# A nanobody against a DUF1488 protein from Nitratireductor

The surface covered by this nanobody is a patchwork of helices and loops, where small hydrophobic side chains lie among polar groups and exposed backbone. It belongs to a DUF1488 domain-containing protein from an unclassified Nitratireductor.

Target sequence: MMVLDFPNKARSYDRNRRCVRFLGYDGLFEVSFFVQANALVSTENGINEGELLQVFDGARGTVYDAARKVYARGRQAAYLVTAKDF

Starting nanobody: QVQLQESGGGLVQAGGSLRLSCAVSGISVSKLIMYWYRQAPGKQRELVAIIFGNGNTVYADSAKGRFTISRDNTKNTVYLQMDNLKPEDTAVYYCNAKLGPDVYWGQGTQVTVSS

In silico complex, binder last:
Amino acid sequence: MMVLDFPNKARSYDRNRRCVRFLGYDGLFEVSFFVQANALVSTENGINEGELLQVFDGARGTVYDAARKVYARGRQAAYLVTAKDF
Amino acid sequence: QVQLQESGGGLVQAGGSLRLSCAVSGISVSKLIMYWYRQAPGKQRELVAIIFGNGNTVYADSAKGRFTISRDNTKNTVYLQMDNLKPEDTAVYYCNAKLGPDVYWGQGTQVTVSS
């Protein structure tokens, strides 16, 4: 049984990936997560980074639930949460 | 086919209230992430509020404390209650929905707040 938790609230916008980077922990092991910007906000007219990070911060519970589902699918070096995962 | 239709816009004096509606057809609103955006003339479209399928809400700083997003699953409609309106709230308000990778937009409803 995996116990994935998110005690470290650090997050940042990764411009090259067009994702918000955030961290989870499986026990002591740090796990890298990305959530696509277009899963959180409209990106049609470009990405407003401040708006995106504000949405991430307000939606952490919802994002973390999606991240747990993605993590349960199998071992990866880093995990990508997309719009389909919500 | 998923369709979104906004209503409830109009002219209101500063300090007043309006309630916008976004009627959803073609899918249960509970399966969608629902958004309100607005766009004032000459400005970029900006987020106002989100309601996720699980009911969690997020607000832009400009909306916090004055606007409330809500959802009525029996009427398949999302609302934006706007209180203490200010002239800077004047914009076209758009309903927006996401179903996984699919994105839907309404046509917009004009809100005009006079001083």
């Amino acid at each position: 049984m995996m116990v994935l938790d998110f005690p470290n609230k650090a997050r940042s916008y990764d411009r090259n990936r067009r994702c918000v980077r955030f961290l989870g922990y499986d026990g002591l092991f740090e796990v890298s997560f990305f959530v696509q910007a277009n899963a959180l906000v409209s990106t049609e007219n470009g990405i407003n980074e401040g708006e995106l990070l504000q949405v991430f911060d307000g939606a952490r519970g919802t994002v973390y639930d999606a991240a747990r589902k993605v993590y349960a699918r199998g071992r990866q070096a880093a995990y990508l949460v997309t719009a389909k995962d919500f | 086919q998923v369709q979104l239709q906004e209503s409830g816009g109009g002219l209101v004096q500063a300090g007043g209230s309006l309630r916008l509606s976004c009627a959803v057809s073609g899918i249960s609103v509970s399966k969608l992430i629902m958004y309100w955006y607005r766009q004032a003339p000459g400005k970029q479209r900006e987020l106002v509020a989100i309601i996720f399928g699980n009911g969690n809400t997020v607000y832009a700083d400009s909306a916090k404390g004055r606007f409330t997003i809500s959802r009525d699953n029996t009427k398949n409609t999302v609302y934006l209650q706007m209180d203490n309106l200010k002239p800077e709230d004047t914009a076209v308000y758009y309903c927006n929905a996401k179903l996984g990778p699919d994105v839907y937009w309404g046509q917009g409803t004009q809100v005009t707040v006079s001083s």

Residues are numbered sequentially along each chain, not by an antibody scheme. Every structure and binding outcome here is computed, and none is measured. Each step makes replacements in the running best, initially the starting nanobody, and is compared with it.

## Step 1: I33L and Y35R

With I33L and Y35R in CDR1, predicted binding is greatly reduced. The binder's Ile33 ordinarily rests against target Phe86, while its Tyr35 lies against target Leu40 and hydrogen-bonds to that residue's backbone. The variant cannot be placed reliably. Arginine may suit this hydrophobic spot poorly, but the two effects cannot be separated.

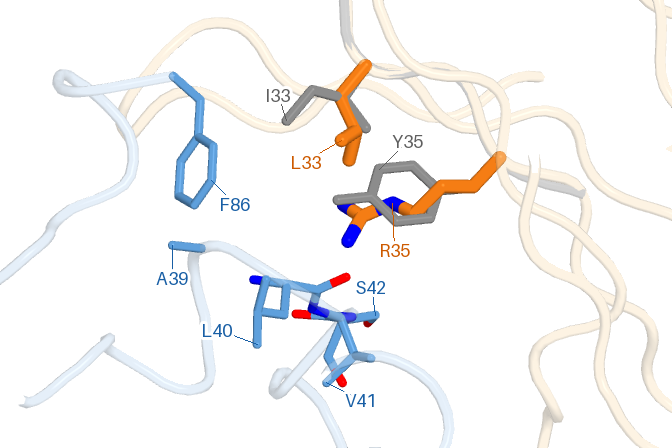
Y35R and I33L near target Leu40 and Phe86, overlaid on the earlier pose, with old side chains gray, new ones orange and target residues blue. Here and below, any dashes link polar atoms that lie close in one sampled model; a bond that most other predictions lack is treated as absent in the text.

## Step 2: I33F, N56L and P101W

Combining I33F, N56L and P101W sharply reduces predicted binding, leaving no dependable pose. Leucine cannot reproduce the hydrogen bond from Asn56, in CDR2, to target Thr62. The new aromatic rings might also crowd target Phe86 and Lys84, the latter a neighbour of Pro101 in CDR3.

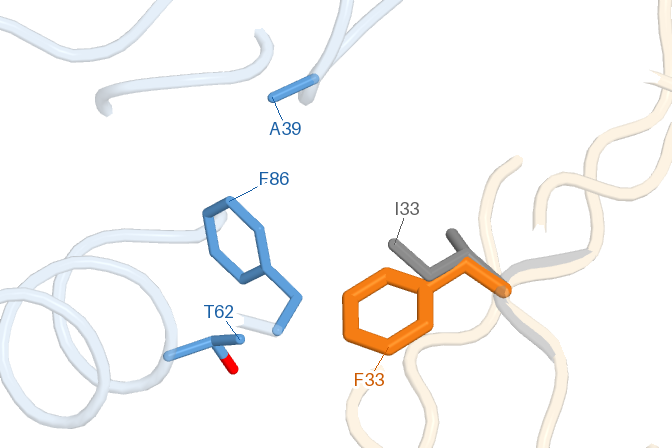
I33F overlaid on the earlier pose, with target Ala39, Thr62 and Phe86.

## Step 3: N56D, V58I and Y59K

Predicted binding is much reduced by N56D, V58I and Y59K. These CDR2 positions had supplied, respectively, a hydrogen bond to target Thr62, packing against Val55, Gly58 and Ala59, and a backbone hydrogen bond to Gln54. The new pose is too uncertain to show which change matters.

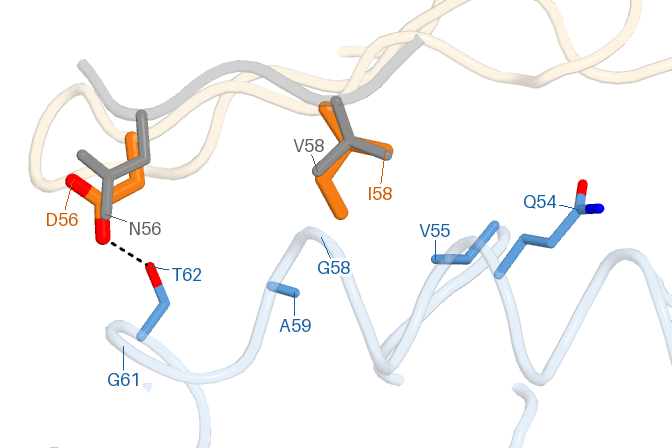
V58I and N56D beside target Val55, Gly58, Ala59 and Thr62.

## Step 4: K31I

The CDR1 replacement K31I leaves predicted binding greatly reduced. Neither side chain touches the target consistently, so local contacts offer no explanation. Elsewhere, binder Asn96 gains a hydrogen bond to target Ser42, but framework residues Leu47 and Asp61 lose their contacts with target Glu51 and Gln54. The binder may be sitting differently.

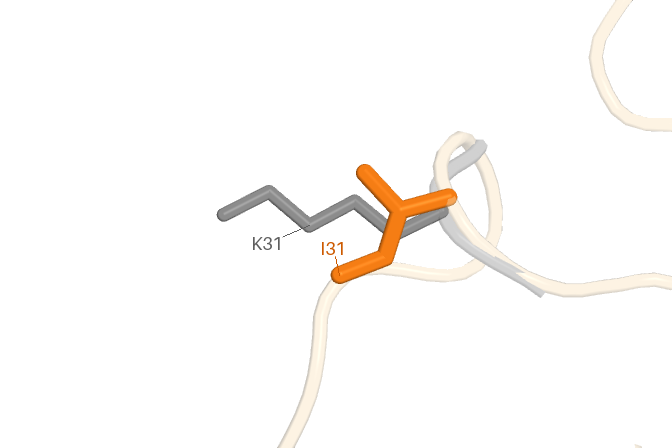
K31I, with the old binder overlaid on the new pose and no target residue near enough to draw.

## Step 5: Y35W and K98E

Together, Y35W and K98E reduce predicted binding severely, and no reliable complex emerges. Tryptophan lacks the tyrosine hydroxyl and needs more room beside target Leu40. In CDR3, Lys98 had hydrogen-bonded to the backbone of target Asn38, and glutamate cannot act as a donor in its place. Either loss could contribute.

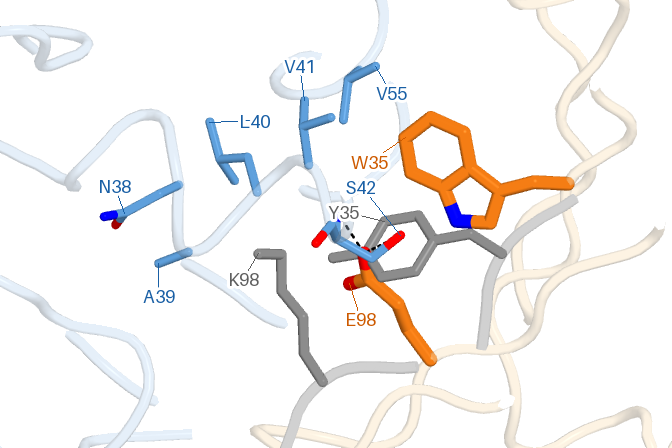
Y35W and K98E near target Asn38, Ala39 and Leu40.

## Step 6: Y35V and Y59Q

For Y35V with Y59Q, predicted binding is reduced. The short valine makes no lasting target contact, and the binder's Gln59 only grazes target Gln54. Binder Phe52 now reaches target Leu40, but binder Asn54 loses its hydrogen bond to target Thr62, suggesting a rearrangement that does not make up for the losses.

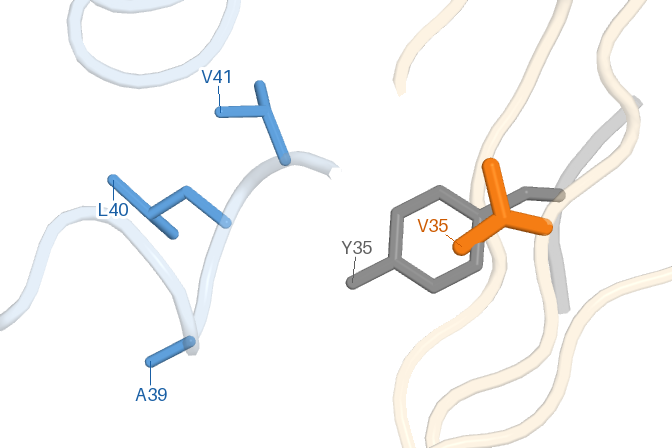
Y35V opposite target Ala39, Leu40 and Val41.

## Step 7: I33V, I50V and V58S

A large reduction in predicted binding follows I33V, I50V and V58S. All three shorten or shrink hydrophobic side chains. The binder's Val33 no longer holds target Phe86, and its Val50, in CDR2, scarcely reaches target Val55. Ser58 exchanges packing for a hydrogen bond to the backbone of target Gln54. The combined loss of nonpolar contact probably outweighs that bond.

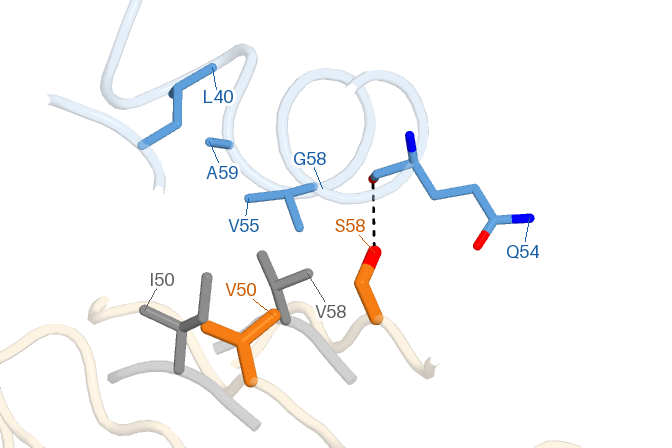
V58S and I50V facing target Gln54, Val55, Gly58 and Ala59.

## Step 8: Y35I

On its own, Y35I reduces predicted binding. Isoleucine merely brushes target Leu40 and Val41 and cannot form the backbone hydrogen bond. Some contacts appear elsewhere, but those with target Phe86 and Lys84 disappear. This isolated change suggests that position 35 needs tyrosine's reach, its hydroxyl, or both.

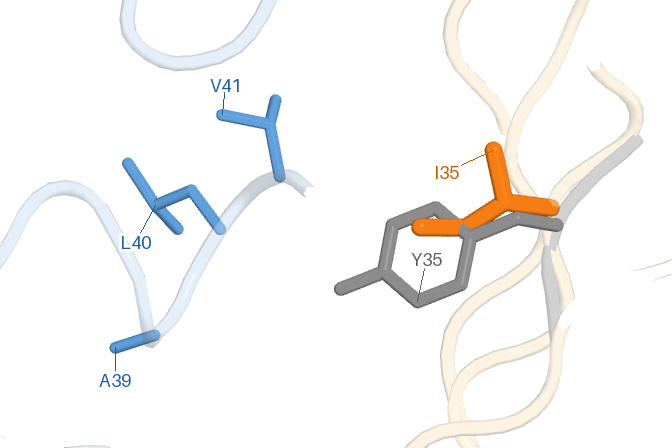
Y35I alongside target Ala39, Leu40 and Val41.

## Step 9: T57I

With T57I in CDR2, predicted binding is improved, and the variant becomes the running best. Both threonine and isoleucine make only marginal contact with target Gly58, so the contacts do not explain the gain. An effect on the loop's conformation is possible.

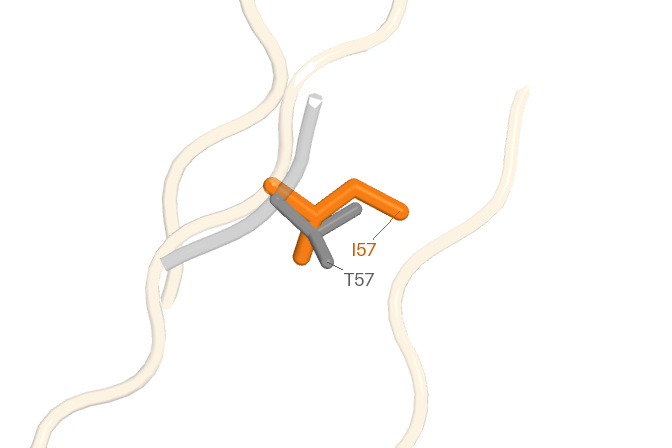
T57I, with no target residue close enough to appear.

## Step 10: I33P and Y35T

Predicted binding is reduced when I33P and Y35T are introduced. Neither new residue keeps a steady hold on the target, giving up the contacts with Phe86 and Leu40. As in step 6, binder Phe52 meets target Leu40 instead, apparently an inadequate substitute.

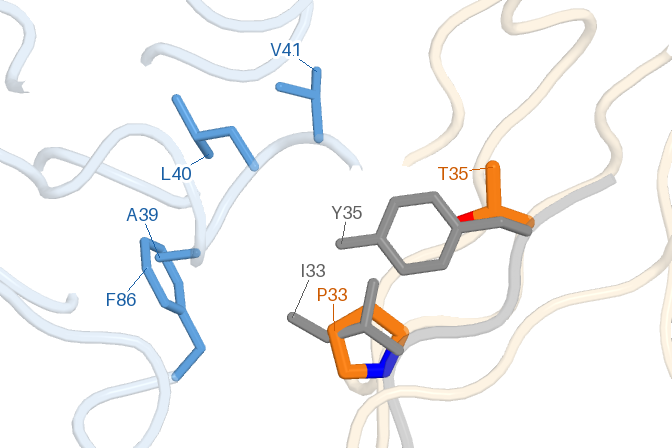
Y35T and I33P near target Leu40, Val41 and Phe86.

## Step 11: I50Y, N56Q and V58T

The set I50Y, N56Q and V58T strongly reduces predicted binding and yields no trustworthy pose. It puts a bulky ring and a polar threonine where aliphatic residues had met target Val55, and lengthens the amide that bonded to target Thr62. Any of these could disturb the fit.

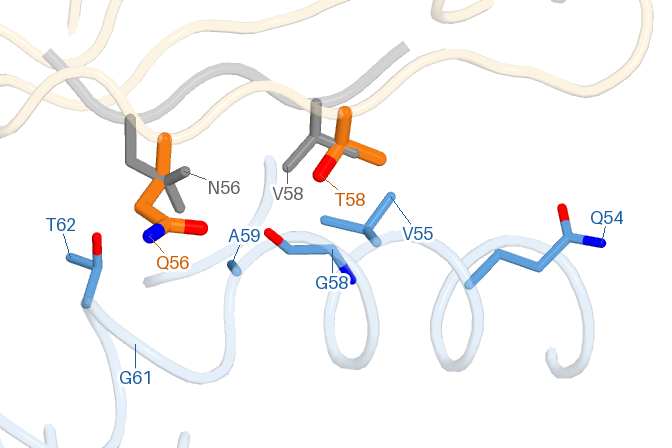
V58T and N56Q beside target Val55, Gly58, Ala59 and Thr62.

## Step 12: P101D

After P101D, predicted binding is essentially unchanged, and the replacement is not kept. Aspartate preserves the packing against target Lys84 and adds a salt bridge, while binder Arg45 pairs with target Glu44. Surface ion pairs often yield little because their charges must shed water, which may apply here.

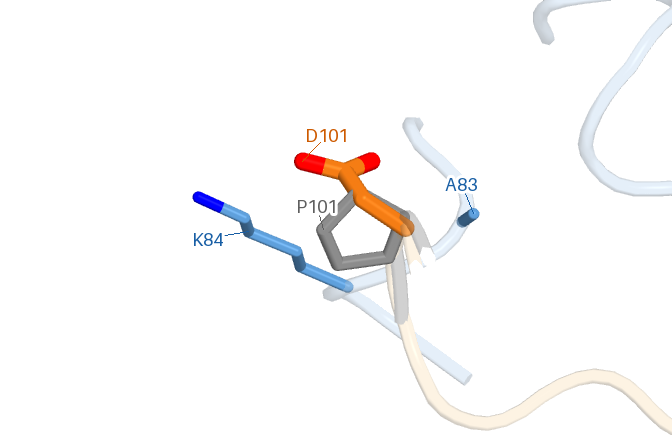
P101D next to target Ala83 and Lys84.

## Step 13: N54D and V103I

N54D and V103I together improve predicted binding, giving a new running best. The binder's Asp54 retains the hydrogen bond to target Thr62 and adds packing, although it approaches the like charge of target Asp65. Position 103, in CDR3, shifts its faint contact from target Glu44 to Ser42. Binder Tyr37 and Lys98 gain packing on target Thr43 and Ser42, while binder Trp105 loses its packing on Glu44. Neither replacement can be credited alone.

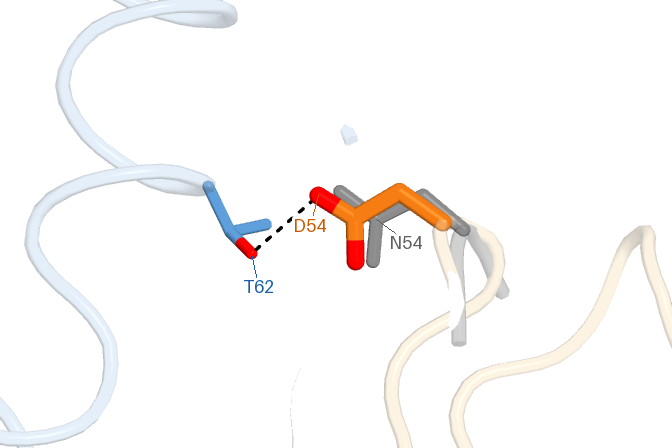
N54D beside target Thr62.

## Step 14: D54N, N56E and P101D

Predicted binding is improved by D54N, N56E and P101D, and all three are carried forward. Restoring the binder's Asn54 keeps the bond to target Thr62 without the charge conflict. Asn56 had bonded to target Thr62 and the Gly58 backbone. The longer Glu56 lies against Ala59 and Gly61, and bonds to Thr62 and to the backbones of both Gly61 and Thr62. Asp101 replaces a faint contact with target Ala83 by packing and a salt bridge to Lys84.

Carboxylates are good partners for backbone amides, and P101D made little difference earlier. Glu56 is therefore a plausible contributor, though this step does not isolate it.

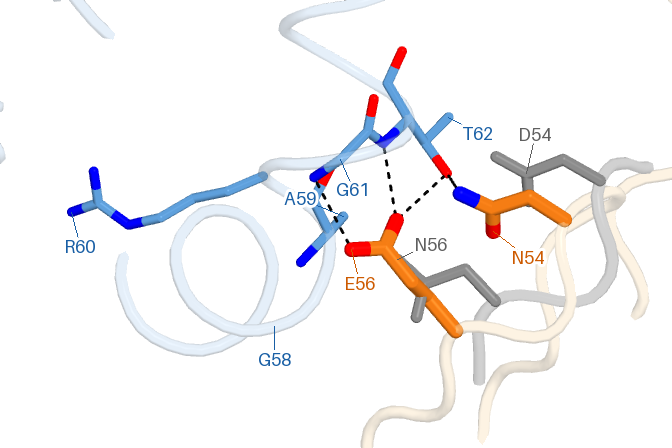
N56E and D54N along target Gly58 to Thr62.

## Step 15: E56Y

The single replacement E56Y greatly reduces predicted binding. Tyrosine lies against target Ala59, Gly61 and Thr62 and bonds to the Gly58 backbone, but glutamate's hydrogen bonds are gone. Binder Tyr35 and Asn96 also lose their bonds to target Leu40 and Ser42, despite added contacts with Glu51 and Phe86. The ring seems unable to replace the polar network and may shift the whole binder.

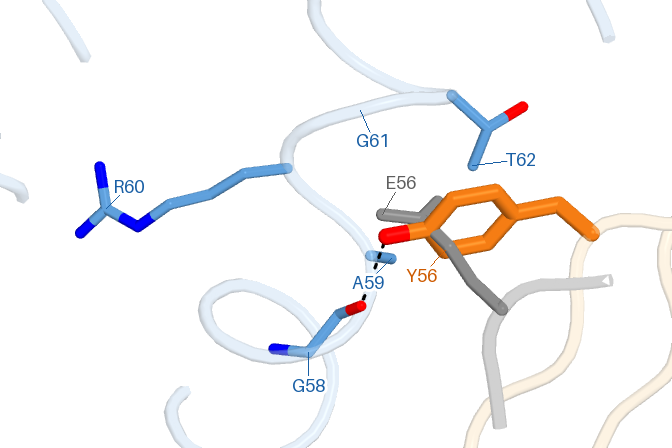
E56Y along target Gly58 to Thr62.

## Step 16: E56M, I57L and I103F

With E56M, I57L and I103F, predicted binding is heavily reduced and the pose is unresolved. Methionine cannot match glutamate's hydrogen bonds to target Gly61 and Thr62. The other two positions had only skimmed the target, but their effects cannot be excluded.

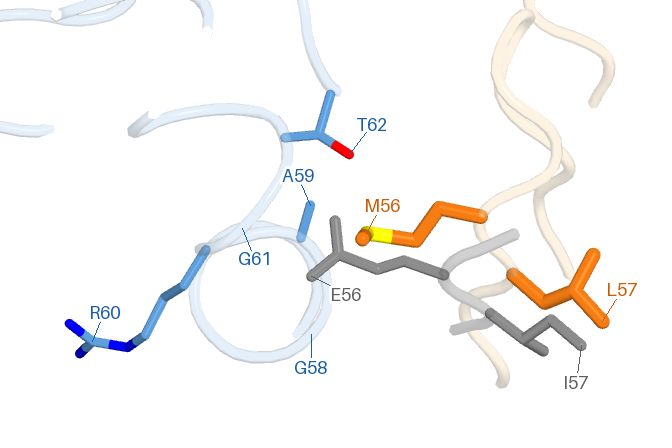
E56M and I57L near target Gly58 to Thr62.

## What the target asks of a binder

The best design comes from step 14 and differs from the start by N56E, T57I, P101D and V103I. Its predicted binding is greatly improved over the start, and its interface is modelled with confidence.

Final nanobody: QVQLQESGGGLVQAGGSLRLSCAVSGISVSKLIMYWYRQAPGKQRELVAIIFGNGEIVYADSAKGRFTISRDNTKNTVYLQMDNLKPEDTAVYYCNAKLGDDIYWGQGTQVTVSS

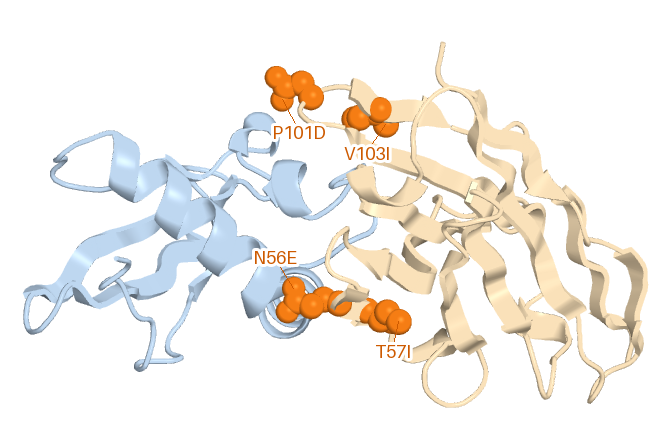
The final complex, with the target pale blue, the binder pale orange and side chains that differ from the start as orange spheres.

Along target residues 38 to 43, the predictions favor side chains that combine packing with backbone hydrogen bonds: the binder's Tyr35 at Leu40, Tyr37 at Ser42 and Lys98 at Asn38. Binder Asn96 adds a bond to Ser42. Of these, only Tyr35 is tested alone.

On the helix bearing target Val55 and Thr62, the favored design places hydrophobic Ile50, Phe52 and Val58 beside polar Asn54 and Glu56, whose carboxylate engages exposed backbone. Binder Ile33 covers target Phe86. Ile57 is favored for reasons the contacts leave open, while Asp101, paired with target Lys84, and Ile103 have no demonstrated benefit of their own.

The predictions argue against replacing Tyr35, putting an aromatic or nonpolar residue at position 56, or trimming several hydrophobic contacts at once. They also favor keeping Lys31, even though it makes no steady contact with the target.